Researcher: The target is a cold-shock protein from an unclassified Methylocystis: MQLGTIKYYSPERGFGFVRPDSGGASVFFHSDVLQHARIEGVTPGLKVYFETAADLRRGTEWVEKVKPGGAPIASKGTTP

The starting nanobody, numbered sequentially, is: QVQLVESGGRLVQTGGSLRLSCAASGDIDDIIRIGWFRQAPGKEREFVAAIFLILDDTYYADSVAGRFTISRDNAKNTVALQMNSLKPEDTAIYYCAAADPDNRRGEYAYWGQGTQVTVSS

Predicted complex (target, then binder):
Amino acid sequence: MQLGTIKYYSPERGFGFVRPDSGGASVFFHSDVLQHARIEGVTPGLKVYFETAADLRRGTEWVEKVKPGGAPIASKGTTP
Amino acid sequence: QVQLVESGGRLVQTGGSLRLSCAASGDIDDIIRIGWFRQAPGKEREFVAAIFLILDDTYYADSVAGRFTISRDNAKNTVALQMNSLKPEDTAIYYCAAADPDNRRGEYAYWGQGTQVTVSS
């Protein structure tokens, strides 16, 4: 999974965009990925880990999976 | 419902430039992304470029990155594809397509009829 930042989320419209922290274009997500991961309180600036899937023939790329974000993986925040 | 009309396709020589336009009408406030696709004879349709309308982000296929630029003109409800350094391999029918958020993958639900681009050697 890669780390990203929520750039837009509309609970009313049921979708948003996450931008990879490594750079590049934002990636579409449907609200279902948040519900499946049980992530609540999503606002711009929230960090998440995510995986993408793509179908180049249909020209689509989307978030397939998301996990709650936190400190970057390189963080030493191991305190119990 | 959304209607899309492409224009600007024509014959150009290798190394030339061409600008395509996609005019959108109808329920366009629901559209989250507009993309360009192309299909050469005997080949599958392939992605070319997209613009994300809420964030104004752009994305390009590797085969056209650095040569093509997608942009929009909100005053005219149009999206353009500027194509530079054209090659014979760019010869295709070019389609614009629009995505709405109702699809869980953000898939393109609306398609234009296409405009022919021919790049001569």

Modeller: All structures and binding outcomes here are predictions from modelled complexes, not measurements.

Researcher: In the binder's CDR1, I32 rests against target F15 and F28, and in CDR2, I54 against target Y8 and F15. Is the I32L/I54M mutant a downgrade from the starting template?

Modeller: Yes, a predicted downgrade. The mutant has no reliable placement on the target. These aromatics may prefer isoleucine's shape, though either substitution could be responsible.

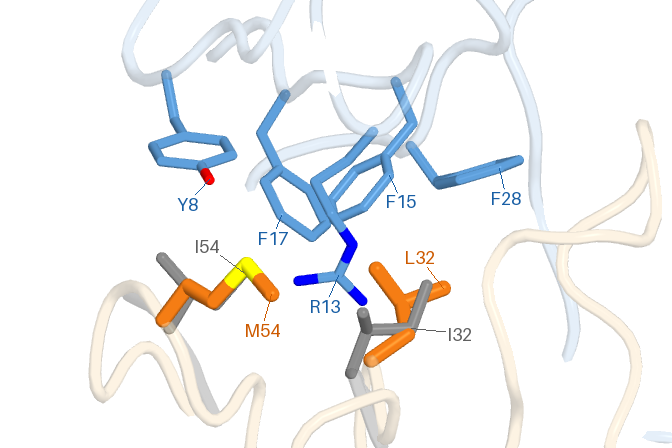
I32L and I54M near target Y8, F15 and F28, with old side chains gray, new ones orange and target residues blue. These views use one predicted model apiece and draw its polar contacts as dashes; only those that persist from model to model count as bonds in the text.

Researcher: In CDR2, L55 lies against target K7 and F17, and D57 hydrogen-bonds to target S26. Which way does L55W/D57L shift affinity?

Modeller: Downward; predicted affinity drops. No convincing binding arrangement emerges. Leucine's side chain cannot hydrogen-bond and tryptophan may be too bulky, but their effects cannot be separated.

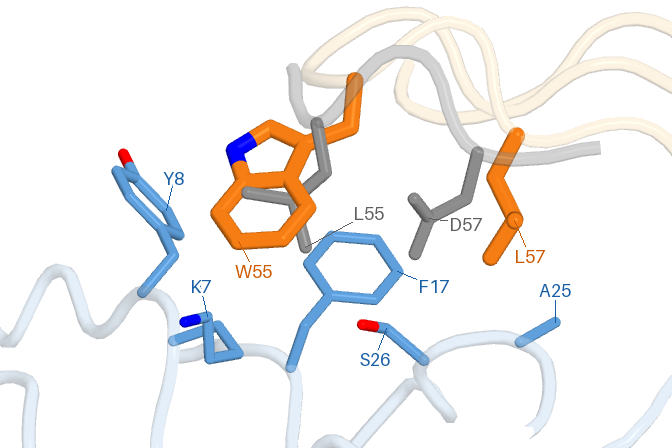
L55W and D57L beside target K7, F17 and S26.

Researcher: CDR1's R33 grazes target F28 and T60, while CDR3's R104 touches target H30 and forms a salt bridge with target D32. Does R33L/R104K make the binder less sticky?

Modeller: Yes, it is predicted to be less sticky. The complex is too uncertain to show contacts. Removing one charge or shortening the other's reach could each matter.

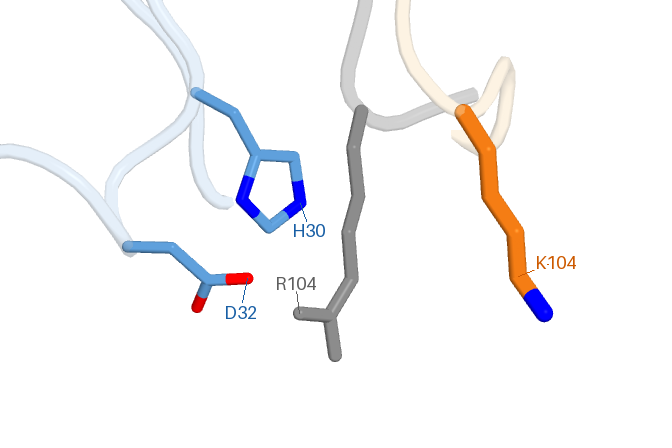
R104K beside target H30 and D32.

Researcher: R105 in CDR3 leans on target W62. What would you expect R105H to do to binding strength?

Modeller: Probably nothing, by prediction. Histidine still meets that tryptophan, so its flat ring may stand in for arginine's flat tip. The template keeps R105.

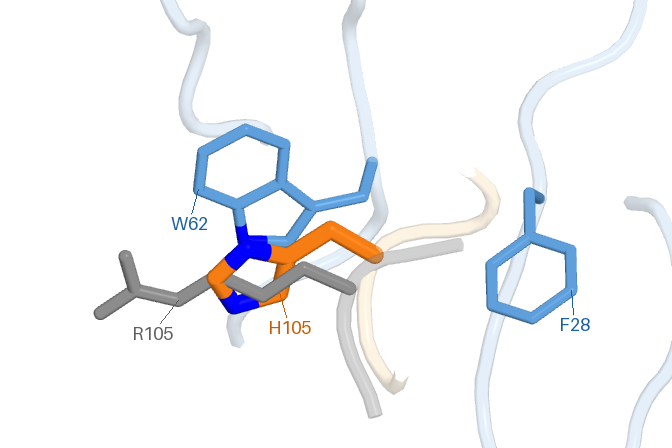
R105H near target F28 and W62.

Researcher: Binder D57 hydrogen-bonds to target S26, and CDR3's G106 only brushes target F28. After D57E/G106L, does the binder attach better?

Modeller: Yes, it is predicted to attach better, and this becomes the template. E57 nestles against target S26, hydrogen-bonding to both its side chain and backbone, while L106 covers target F28. Binder R33 gains a hydrogen bond to target G59's backbone and framework F47 meets target R58, though binder E107 leaves target T60. Glutamate's longer reach and leucine's hydrophobic surface may both contribute.

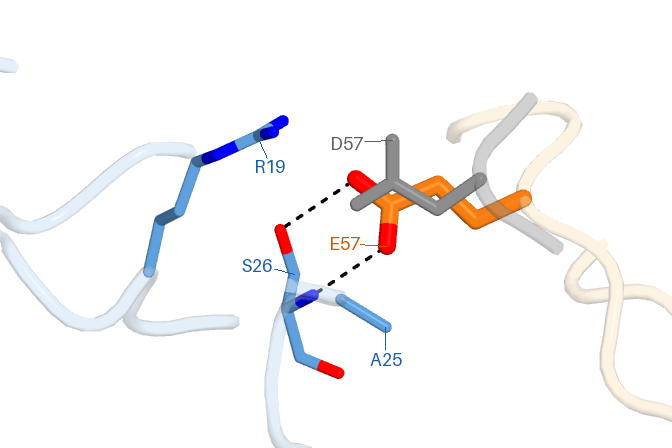
D57E with target R19, A25 and S26.

Researcher: In CDR3, R105 contacts target W62 and Y108 contacts target T60. Is R105I/Y108Q a downgrade from the template?

Modeller: Yes, a large predicted downgrade. I105 still touches target W62, but Q108 finds no lasting partner. Binder F47 loses target R58, and binder R104 no longer rests on target D32. Either substitution could be behind the drop.

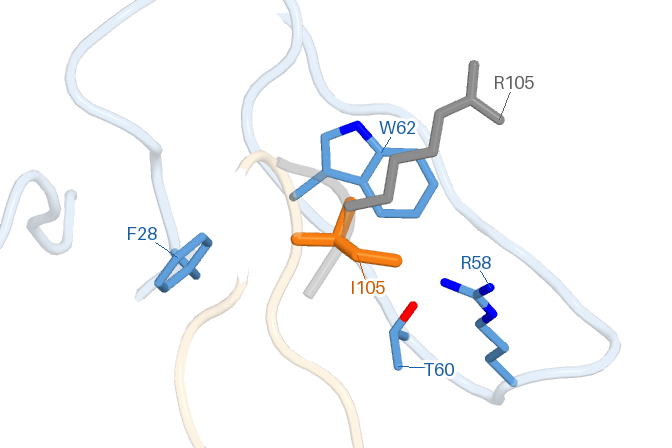
R105I among target F28, R58, T60 and W62.

Researcher: Which way does R105I alone, replacing the arginine against target W62, shift affinity?

Modeller: Downward; predicted affinity falls steeply. The tryptophan contact persists, while binder F47 again loses target R58. This substitution is damaging by itself, perhaps because a nonpolar side chain branched near the backbone fits poorly at this point in the loop.

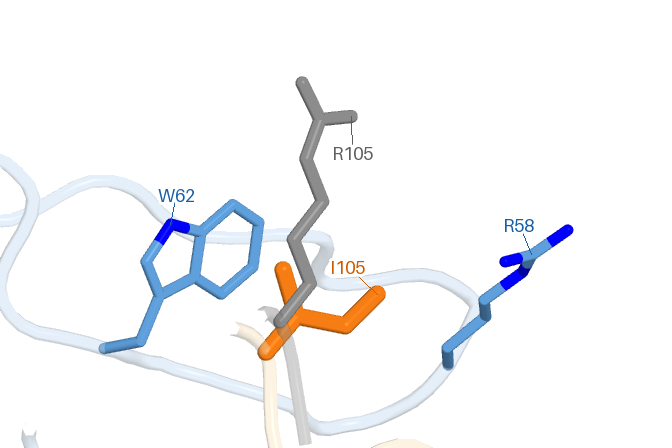
R105I beside target R58 and W62.

Researcher: L55 in the template's CDR2 sits against target F17. Does L55I make the binder less sticky?

Modeller: No, it is predicted to become stickier, and I55 joins the template. It touches both K7 and F17 on the target, although binder R104 slips off target D32. Leucine and isoleucine are the same size, so the gain probably reflects shape.

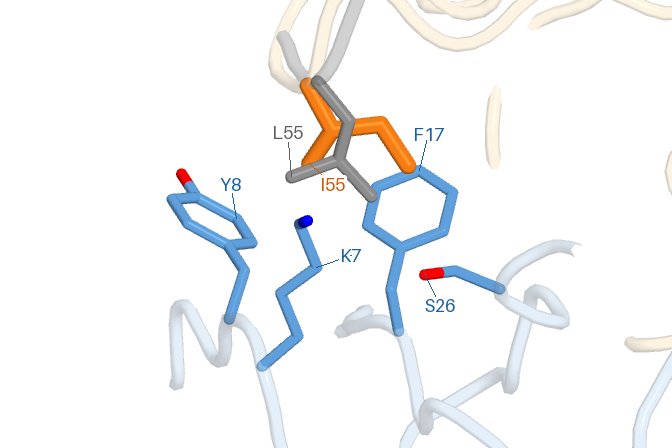
L55I near target K7, Y8 and F17.

Researcher: Binder R104 now lies against target W62. What should R104K do to binding strength?

Modeller: Probably nothing, in the prediction. Lysine keeps that contact and forms a salt bridge with target E64, so either positive residue seems to serve. This points toward R33L in the earlier pair, although that template differs. R104 stays.

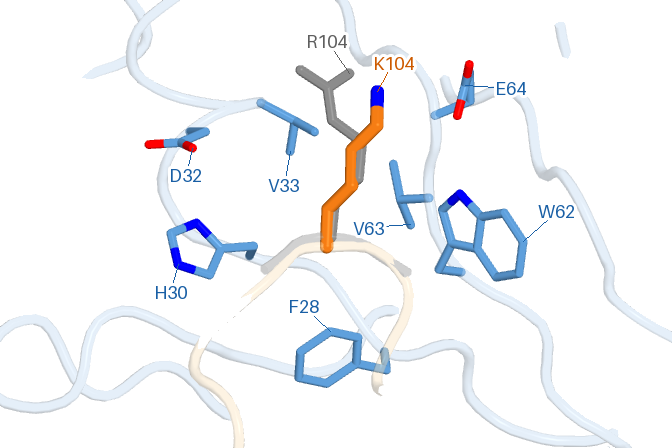
R104K amid target H30, D32, W62 and E64.

Researcher: Binder R105 still rests on target W62. Does this template attach better after R105H?

Modeller: No, modelled attachment is about as before. Histidine holds the contact, binder R104 returns to target D32, and binder E107 forms a salt bridge with target R58. These additions bring no clear benefit, and the template is unchanged.

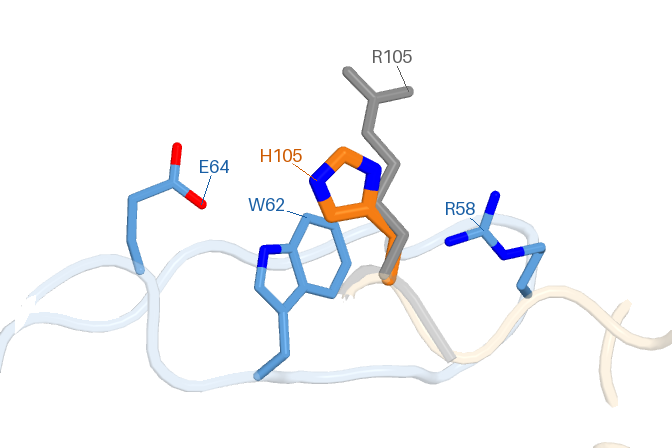
R105H near target R58, W62 and E64.

Researcher: Is R105K, at that same contact with target W62, a downgrade?

Modeller: No, it is essentially a lateral move in predicted binding, so R105 remains. Lysine also lies along the tryptophan. Like arginine and histidine, it is polar and unbranched at the beta carbon, which may explain why it is tolerated where isoleucine is not.

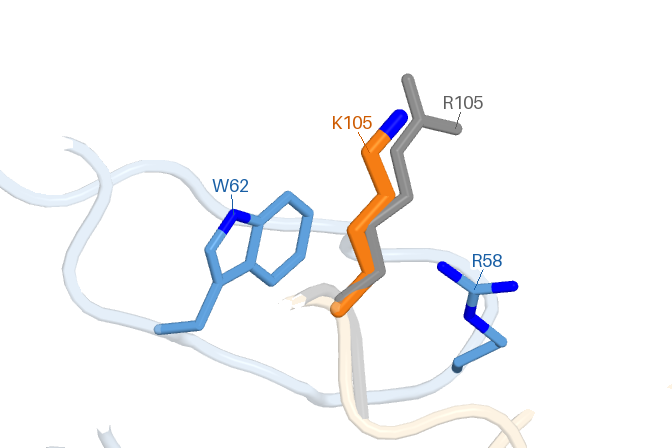
R105K beside target R58 and W62.

Researcher: CDR3's D102 hydrogen-bonds through its backbone to target H30, and R105 meets target W62. Which way does D102H/R105V shift affinity?

Modeller: Downward; computed affinity drops. Both contacts survive, but binder E57 sits less snugly against target S26. Valine is nonpolar and beta-branched like isoleucine, which fits the earlier pattern, though D102H may contribute.

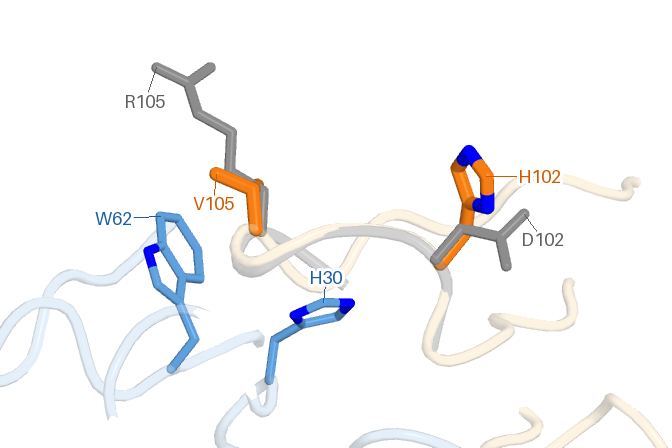
D102H and R105V with target H30 and W62.

Researcher: CDR1's D29 hydrogen-bonds through its backbone to target R13. CDR2's Y59 touches target A25 and hydrogen-bonds to target S26's backbone. Does D29E/Y59N make the binder less sticky?

Modeller: No, it is predicted to be stickier, and both substitutions enter the template. E29 keeps the backbone bond, while N59 has no consistent target contact. Target R58 gains a hydrogen bond from binder R105's backbone and a salt bridge with binder E107. The local contacts don't explain the gain; CDR3 may settle better, but neither substitution can be credited alone.

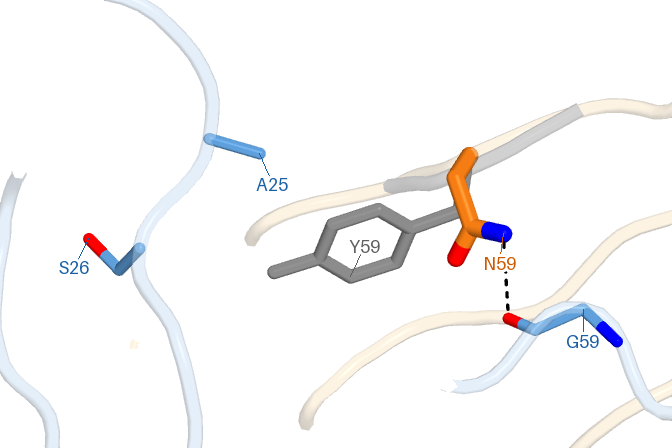
Y59N near target A25, S26 and G59.

Researcher: CDR2's F52 spans target F17 and F28, while binder R105 touches target W62 and bonds through its backbone to target R58. What would you expect from F52L/R105H?

Modeller: Much weaker predicted binding. L52 keeps only target F17, and H105 only target W62. Binder I32, I54 and L106 pick up target F17, but I32 loses target F28, and binder E29 and R33 lose their hydrogen bonds. Since R105H alone is neutral on earlier templates, losing the aromatic ring is the likelier cause, though F52L is not isolated.

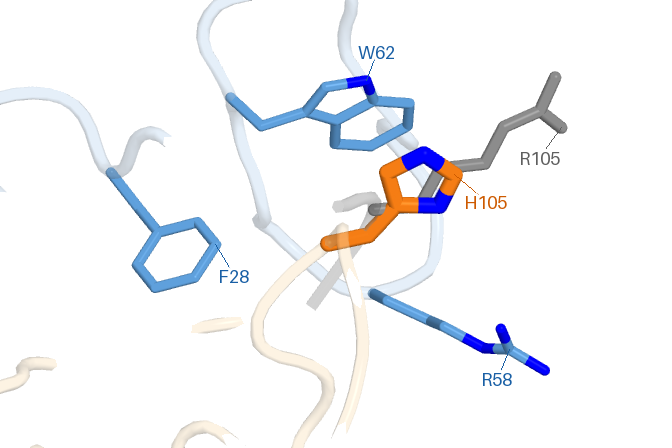
R105H among target F28, R58 and W62.

Researcher: Binder D102 now only skims target H30, and binder R105 engages target R58 and W62. After D102K/R105H, does the binder attach better?

Modeller: No, predicted attachment is about the same, and the template stands. K102's backbone hydrogen-bonds to target H30 and H105 keeps both contacts, though binder E107 loses its salt bridge to target R58. The charge reversal may be tolerated because position 102 interacts through its backbone.

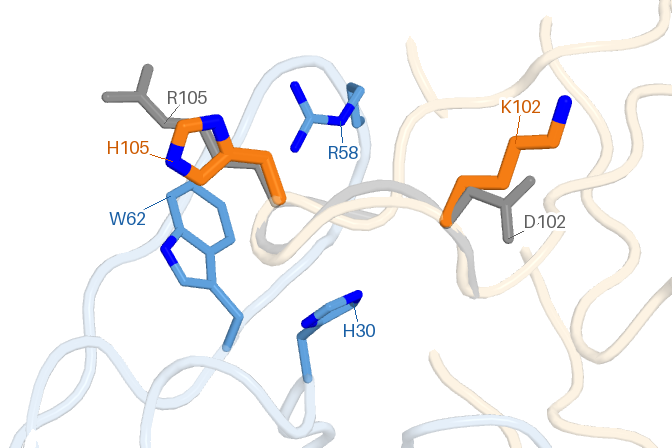
D102K and R105H with target H30, R58 and W62.

Researcher: Binder I55 contacts target K7 and F17, and CDR3's N103 lightly touches target F28 and H30. Is I55F/N103Y a downgrade?

Modeller: Yes, a large one in the prediction. F55 keeps both contacts and adds target Y8, Y103 remains marginal, and binder R105 loses its backbone bond to target R58. Either ring might push the loops out of position, but the contacts don't explain so large a drop.

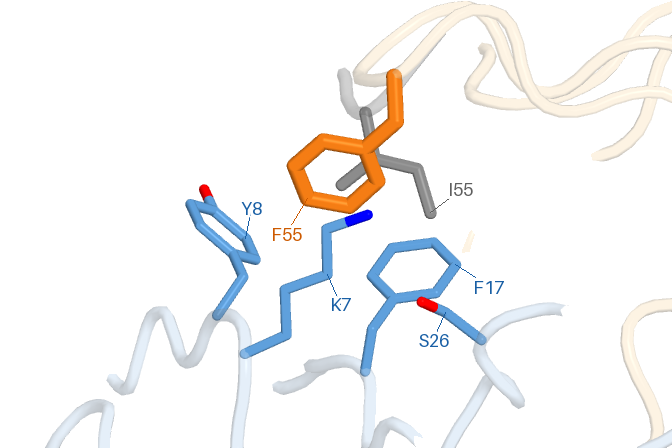
I55F beside target K7, Y8 and F17.

Researcher: Which design is best overall?

Modeller: The template carrying D29E, L55I, D57E, Y59N and G106L, which has a confidently modelled interface and is predicted to bind far better than the start: QVQLVESGGRLVQTGGSLRLSCAASGDIEDIIRIGWFRQAPGKEREFVAAIFLIIDETNYADSVAGRFTISRDNAKNTVALQMNSLKPEDTAIYYCAAADPDNRRLEYAYWGQGTQVTVSS

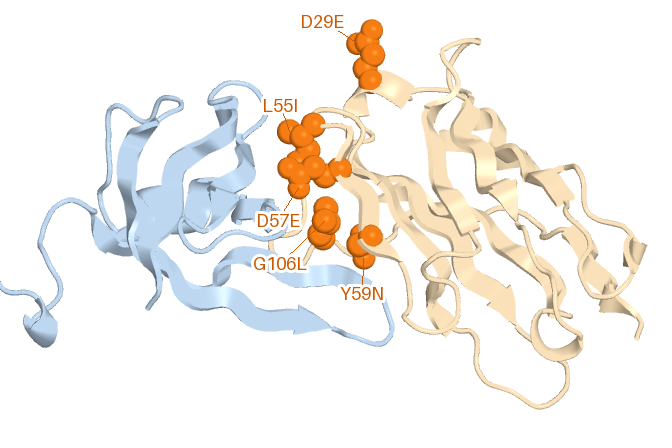
The whole final complex, with the target pale blue, the binder pale orange and side chains that differ from the start as orange spheres.

Researcher: What does this target want from a binder?

Modeller: The predictions favor well-fitted hydrophobic cover for the target's aromatic Y8, F15, F17 and F28, supplied by binder I32, F52, I54, I55, P101 and L106. Only the preference for isoleucine over leucine at 55 rests on a single substitution.

Around that patch, they favor polar partners. Binder E57 hydrogen-bonds to target S26 and forms salt bridges with target K7 and R19. Binder R104 pairs with target D32, with lysine an acceptable alternative, and binder R33 bonds to target G59's backbone. Target R58 is held by framework F37 and F47 together with CDR3's R105, E107 and Y108. Against target W62, binder position 105 accepts arginine, histidine or lysine, while tyrosine at binder position 59 appears dispensable.

The predictions disfavor isoleucine at binder position 105, and probably valine. Paired substitutions also suggest avoiding large aromatics at 55, leucine at 33, 52 or 57, and replacing both I32 and I54.